Designing a minibinder against a Microlunatus oxidase-family protein

How do you hold on to a surface where greasy side chains, charges and exposed backbone all lie side by side? Here a target loop presents a phenylalanine and a leucine, with acidic residues on the neighboring strands and an arginine at the chain's end. Our target is a pyridoxamine 5'-phosphate oxidase putative domain-containing protein from Microlunatus. Every structure we discuss is computed, and every verdict on binding comes from those models, with nothing measured.

Here is the target: MTAHDYWLAMSRGAKIVELDRAESLRLLAAKKVGRLAFVHDGAPTVMPMNFTLAGDRIVFRTLAHGSGARAVDNPVAFEVDDIDDFLEAGWSVVVNGTAELLTEEELNQLREHAPEPWAEGPRTLFIAIPMDQVSGRQLVPR

And here is our 76-residue starting binder: MTRAEKVRAMKRAARTALHNYYLKTGTYAREPTPKITPDDVRQAVAFAKEAVGENPEFAIFAEFTTEEVVEIIQNQ

Modelled complex:
Amino acid sequence: MTAHDYWLAMSRGAKIVELDRAESLRLLAAKKVGRLAFVHDGAPTVMPMNFTLAGDRIVFRTLAHGSGARAVDNPVAFEVDDIDDFLEAGWSVVVNGTAELLTEEELNQLREHAPEPWAEGPRTLFIAIPMDQVSGRQLVPR
Amino acid sequence: MTRAEKVRAMKRAARTALHNYYLKTGTYAREPTPKITPDDVRQAVAFAKEAVGENPEFAIFAEFTTEEVVEIIQNQ
């Protein structure tokens, strides 16, 4: 039995419902942590990230010399989910876009409108992912 | 059947019963990941006991009190 066959067997008791953009954004707004996926040194890499939504973009911070900084100007995916193991039900939202460094003006606006200042240290970068492609999926048991 | 086998069968039936209950009440449209409450379990089991003819897996609930089901599911 291949890994593909195992995956198919695990999904047989459920259906996948596509969520529209508005519902996907609502679900994203309820979470504080997601996963950044990007290519680093020729390999796919996934890192957990605290994030917020600002306008129609995902915003997170990373250290300038951290591996997450390598995502700037490159295609990335950002994934957020909430899945209950017992119910085998939940949702996943994937955002695909090109990671961008915030401009100084954008960063100033973020500081002015945040309810609490985000912690900043030396060499912190703020990175945005425009939500060019949003794919929301709900796993509903049959 | 052993007690462990009955508990596994009961958990499977309870999952199905809760799914049916949440579909019937429209819960998944509002909360894609519902937080299971004791009352949800009681309602789901009560409905499932009336549906054994349509779904024979619900017959396992005769082997448990409803409060036993609540306790086991709440400790997942």

The binder meets the target with its first helix, the long loop after it, and its far end. Edited positions always belong to the binder, and we compare each variant with the current lead, initially this starting design.

1. We begin in the loop, with Y to W at position 28 and P to F at position 34. Y28 rests on target P141 and hydrogen-bonds through its backbone to target Q138, while P34 lies against target L87. The pair is predicted to be unfavorable for binding. The binder shifts: W28 moves to target A89 and V140, F34 moves to G90, and the earlier contacts of both positions disappear. The larger rings probably don't fit the original arrangement.

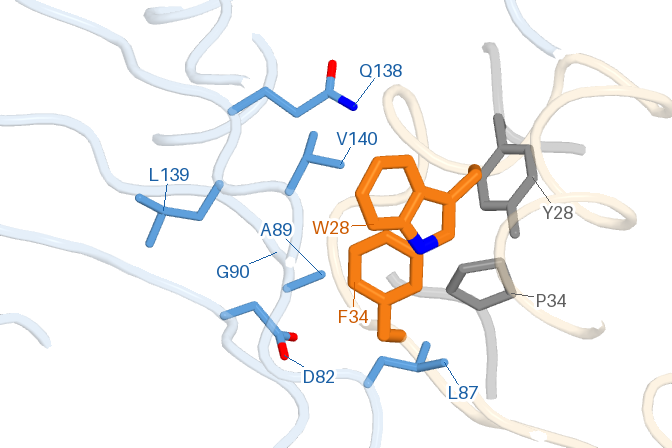
Y to W at position 28 and P to F at position 34 near target L87, G90 and V140, with old side chains gray, new ones orange and target residues blue. Throughout, dashed lines are the polar contacts of just the one model drawn; the text follows the consensus of the predictions, so the two can differ.

2. Next come R to F at position 30 and P to S at position 32. R30 only grazes target R26, whereas P32 nestles against target L27, W91 and Q138. This variant is predicted to lose a great deal of affinity. It has no reliable placement on the target. I suspect the loss of proline, which both stiffens the loop and offers a nonpolar ring, though the edits aren't separated.

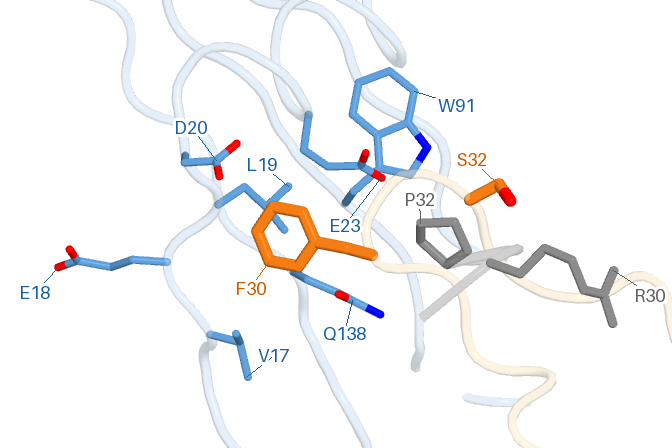
P to S at position 32 and R to F at position 30, laid onto the earlier pose near target W91 and Q138.

3. Now take H to V at position 19 and A to E at position 29. H19, in the first helix, touches target L87 and P141 and hydrogen-bonds to the L87 backbone; A29 has no steady partner. With these edits, the models suggest, the binder may well bind more avidly, and this becomes the current lead. V19 sits against target P141 and R142, while E29 remains free. Binder R15 trades its hydrogen bond to the target's F86 backbone for bonds to the L87 and R142 backbone, though it also approaches the like charge of target R12. Valine may be freeing that backbone for the arginine, but E29 could contribute too.

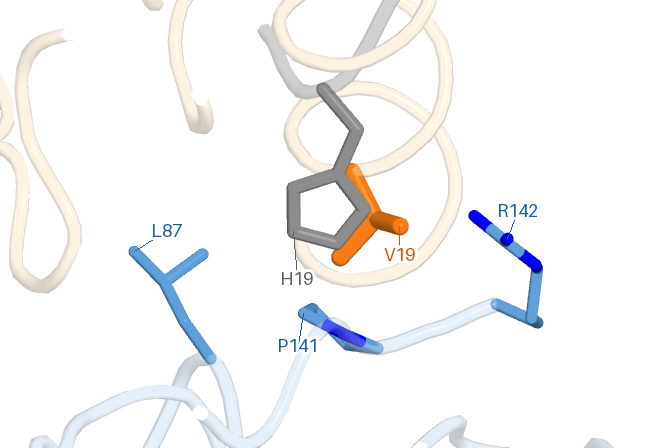
H to V at position 19, with target L87, P141 and R142.

4. At the binder's far end, we try I to E at position 73 and Q to L at position 76. Both original residues lean on target F86. The combination is computed to be unfavorable for binding. E73 hardly reaches the ring, L76 finds no lasting contact, and binder R15 loses its bond to target R142. A carboxylate is probably a poor replacement for isoleucine beside an aromatic ring.

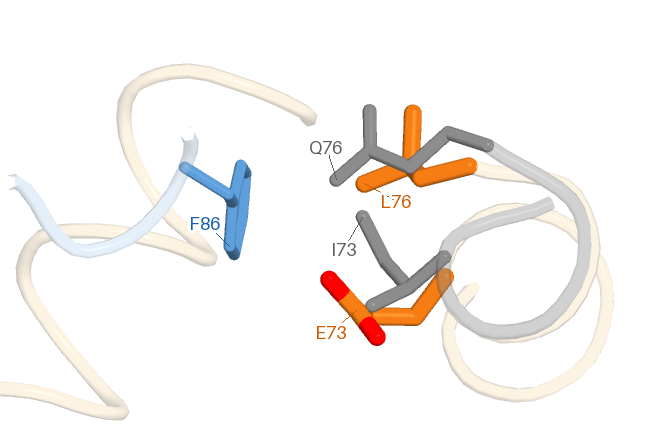
I to E at position 73 and Q to L at position 76, with target F86.

5. Consider L to M at position 18 and R to N at position 30. In the current lead, L18 just brushes target F86 and L87, and R30 brushes target R26. We expect this variant to lose affinity. M18 does settle against F86, and N30 stays marginal, but the bond from binder R15 to target R142 goes. That loss may outweigh the added packing.

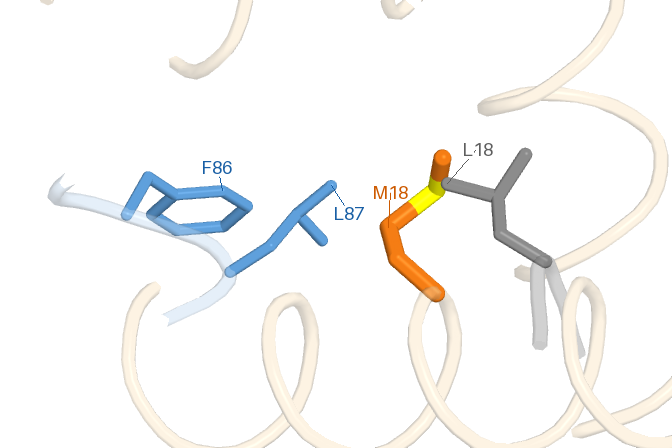
L to M at position 18, with target F86 and L87.

6. Here we have R to V at position 15 and Q to M at position 76. R15 contacts target R12 and F86, bonds to the L87 and R142 backbone, and forms a salt bridge with E88; Q76 touches F86. With this pair, the binder is predicted to bind far less avidly. The model cannot place it with confidence. Valine has neither arginine's reach nor its charge and hydrogen-bond donors, which is the likeliest explanation.

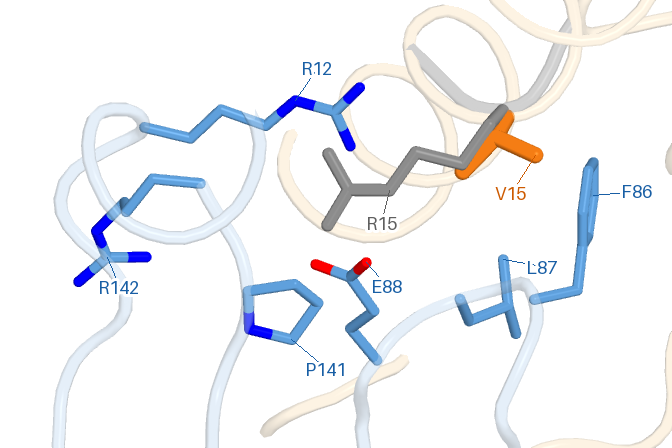
R to V at position 15, laid onto the earlier pose near target F86, L87, E88 and R142.

7. Now we pair R to W at position 15 with L to I at position 23. R15 holds the network I just described, and L23 lies against target R142. These edits are predicted to be strongly unfavorable for binding. No dependable complex emerges. Tryptophan offers bulk, but presumably cannot replace a positive group that reaches both target E88 and the backbone.

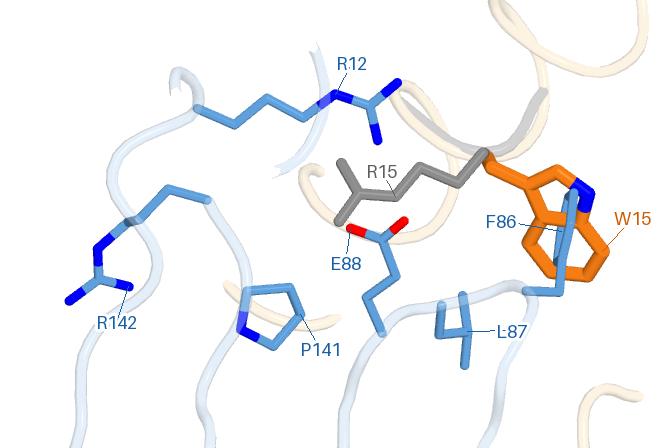
R to W at position 15, laid onto the earlier pose near target L87, E88 and R142.

8. Then come A to K at position 14 and R to G at position 15. A14 skims target F86, next door to R15 and its polar contacts. The variant is expected to lose much of its affinity. Its position on the target is uncertain, so a positive charge one residue away apparently offers no rescue, and glycine may also loosen the helix. Every replacement of R15 has had a companion edit, but the shared result points to the arginine.

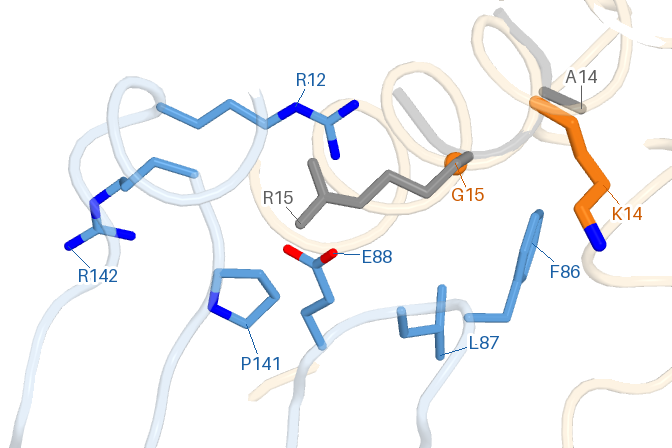
R to G at position 15 and A to K at position 14, laid onto the earlier pose near target F86 and E88.

9. Back in the loop, we make R to L at position 30 and P to A at position 32. R30 is scarcely in contact with target R26, and P32 sits against target L27, W91 and Q138. With these edits, the modelled binder may well bind much less avidly. We get no trustworthy pose. Alanine, like serine, probably lacks the ring's fit and rigidity, although position 30 changes both times.

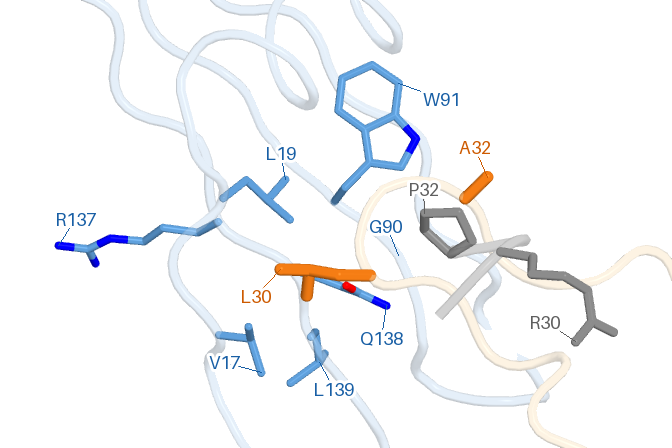
P to A at position 32 and R to L at position 30, laid onto the earlier pose near target G90, W91 and Q138.

10. Take V to Q at position 19 and I to V at position 36. V19 touches target P141 and R142, and I36 spans target F86 and L87. The pair is predicted to be unfavorable for binding. Q19 hydrogen-bonds to the L87 backbone, as histidine did, and binder R15 loses its bonds to L87 and R142. This looks like competition for the same backbone. The shorter V36 also lets go of F86, so either edit could be costly.

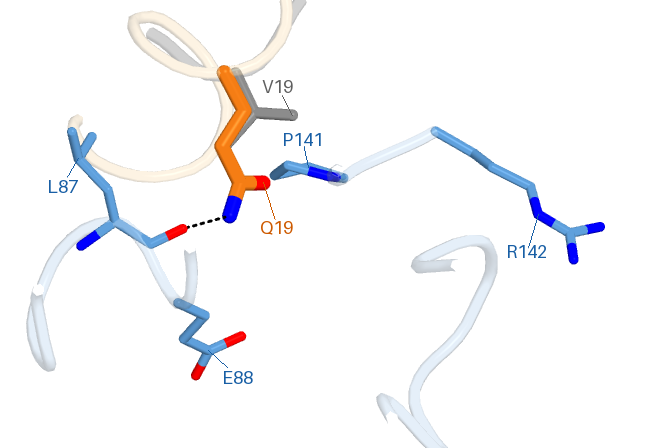
V to Q at position 19, with target L87, P141 and R142.

11. In the first helix, we try K to R at position 11 and L to F at position 18. K11 has only glancing contact with target F86, as does L18 with F86 and L87. This variant is computed to lose affinity heavily. No convincing arrangement appears. A rigid ring at 18 might crowd the target loop, but such light contacts don't explain the size of the drop.

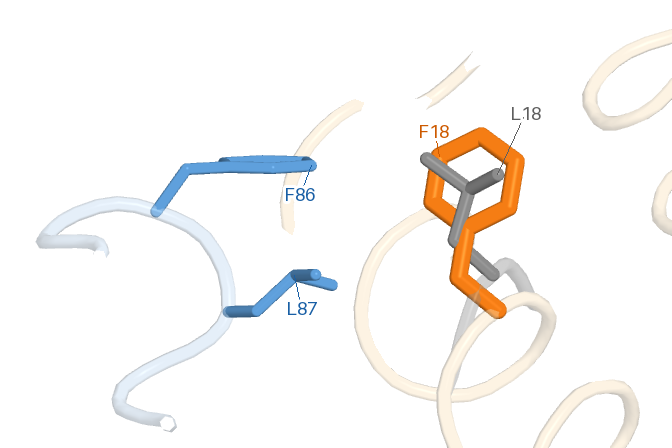
L to F at position 18, with target F86 and L87.

12. Next are Y to W at position 22 and I to Q at position 36. Y22 rests against target L87, and I36 against both F86 and L87. With these edits, we expect the binder to bind far less avidly. Its placement is unresolved. A bulkier ring and a polar amide could each disturb the nonpolar cover around L87.

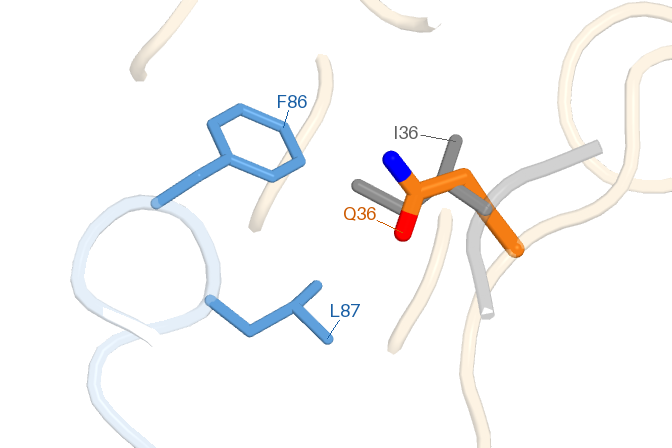
I to Q at position 36, laid onto the earlier pose near target F86 and L87.

13. Now we make Y to M at position 22 and Q to H at position 76, whose original residues contact target L87 and F86, respectively. The edits are modelled as unfavorable for binding. M22 hardly meets L87, H76 has no stable partner, and binder R15 loses its bond to target R142. New polar contacts, including a salt bridge from binder E31 to target R26, apparently don't make up for the thinner packing.

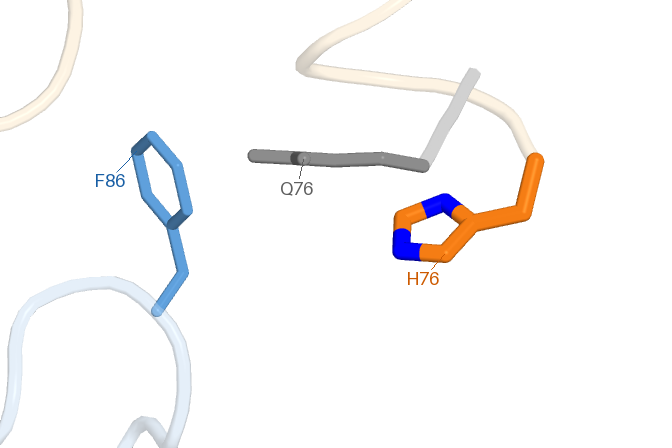
Q to H at position 76, with target F86.

14. Consider K to I at position 11 and T to R at position 33. K11 grazes target F86, and T33 lies against target D82. The variant is predicted to lose affinity. Yet I11 now rests on F86, and R33 forms salt bridges with target D82 and D84. Meanwhile, binder P34 leaves target L87, and binder R15 loses its bond to R142. Exposed salt bridges may be worth less than the contacts given up.

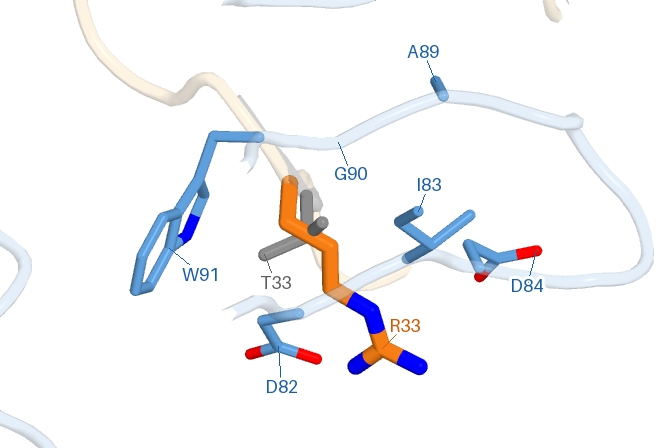
T to R at position 33, with target D82, I83, D84 and G90.

15. Here are Y to F at position 28 and T to V at position 33. In the current lead, Y28 lies across target A89, V140 and P141, with its backbone bonded to Q138, and T33 touches target D82. With this pair, the prediction is that the binder may well bind more avidly, so it becomes the current lead. F28 and V33 keep those contacts, and binder R15 no longer crowds target R12. Each edit removes a hydroxyl with no hydrogen bond to the target, perhaps making the surface cheaper to bury, though we can't divide the credit.

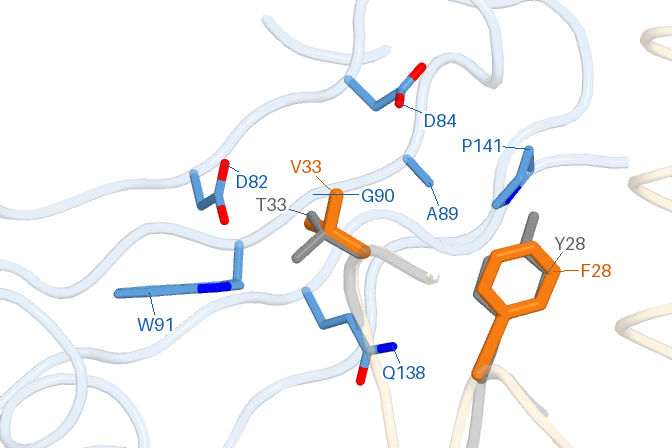
Y to F at position 28 and T to V at position 33, with target D82, A89, Q138 and P141.

16. Then we try V to N at position 19 and V to T at position 33. V19 contacts target P141 and R142, and V33 contacts target D82. The combination is predicted to be unfavorable for binding. T33 hydrogen-bonds to the D82 backbone and N19 to the L87 backbone, but binder R15 loses L87 and R142 as hydrogen-bond partners, and binder F28 slips off target V140. As with histidine and glutamine, a polar residue at 19 seems to displace the arginine.

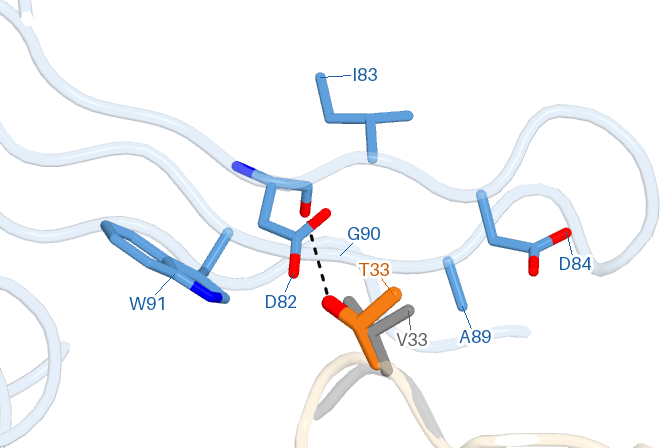
V to T at position 33, with target D82, D84 and W91.

17. We turn to I to N at position 36 and I to K at position 73. I36 covers target F86 and L87, and I73 covers F86. This variant is expected to lose affinity sharply. The model offers no credible pose, probably because polar groups now replace nonpolar cover for the same aromatic ring.

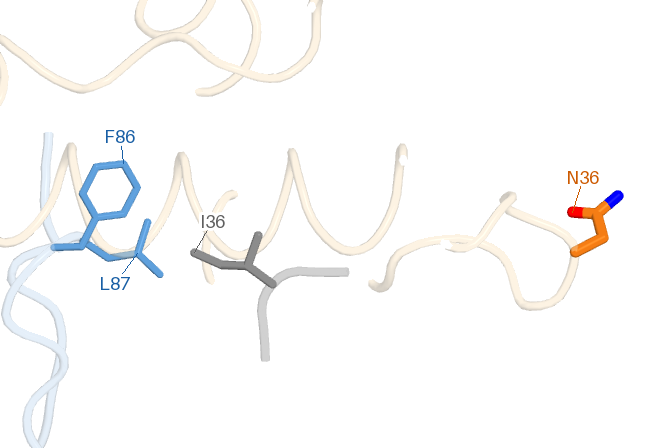
I to N at position 36, laid onto the earlier pose near target F86 and L87.

Our best design, then, is variant 15, which carries H to V at position 19, Y to F at position 28, A to E at position 29 and T to V at position 33. Its modelled interface is confident, and it is predicted to bind far better than the starting design.

Here is its sequence: MTRAEKVRAMKRAARTALVNYYLKTGTFEREPVPKITPDDVRQAVAFAKEAVGENPEFAIFAEFTTEEVVEIIQNQ

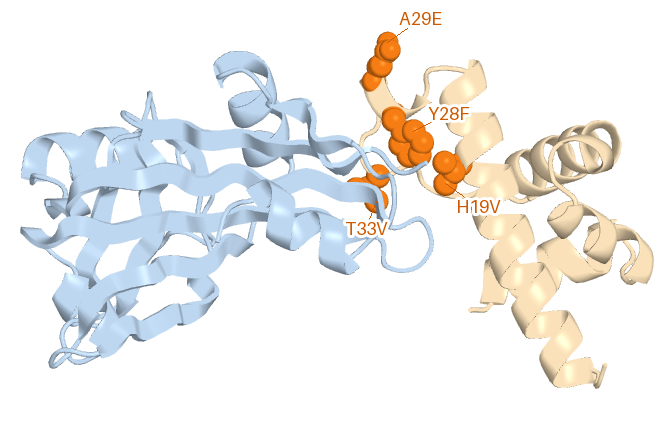
The final complex, with the target pale blue, the binder pale orange and side chains that differ from the start as orange spheres.

So what does this target want? Remembering that our edits come in pairs, the predictions favor arginine at binder position 15, reaching target E88 and the backbone of L87 and R142. They favor valine at 19, where it doesn't compete for that backbone. Around target F86 and L87, they favor the close cover of binder Y22, P34, I36 and I73, with Q76 alongside. In the binder's loop, they favor phenylalanine at 28 over target A89, V140 and P141, proline at 32 against L27 and W91, and valine at 33 beside D82.

They discourage replacing binder R15 or P32, putting polar residues at 19, 36 or 73, and introducing larger rings at 18, 22, 28 or 34. And on this surface, the models suggest, a new hydrogen bond or salt bridge is a poor bargain when it comes with the loss of R15's hold on the target's backbone.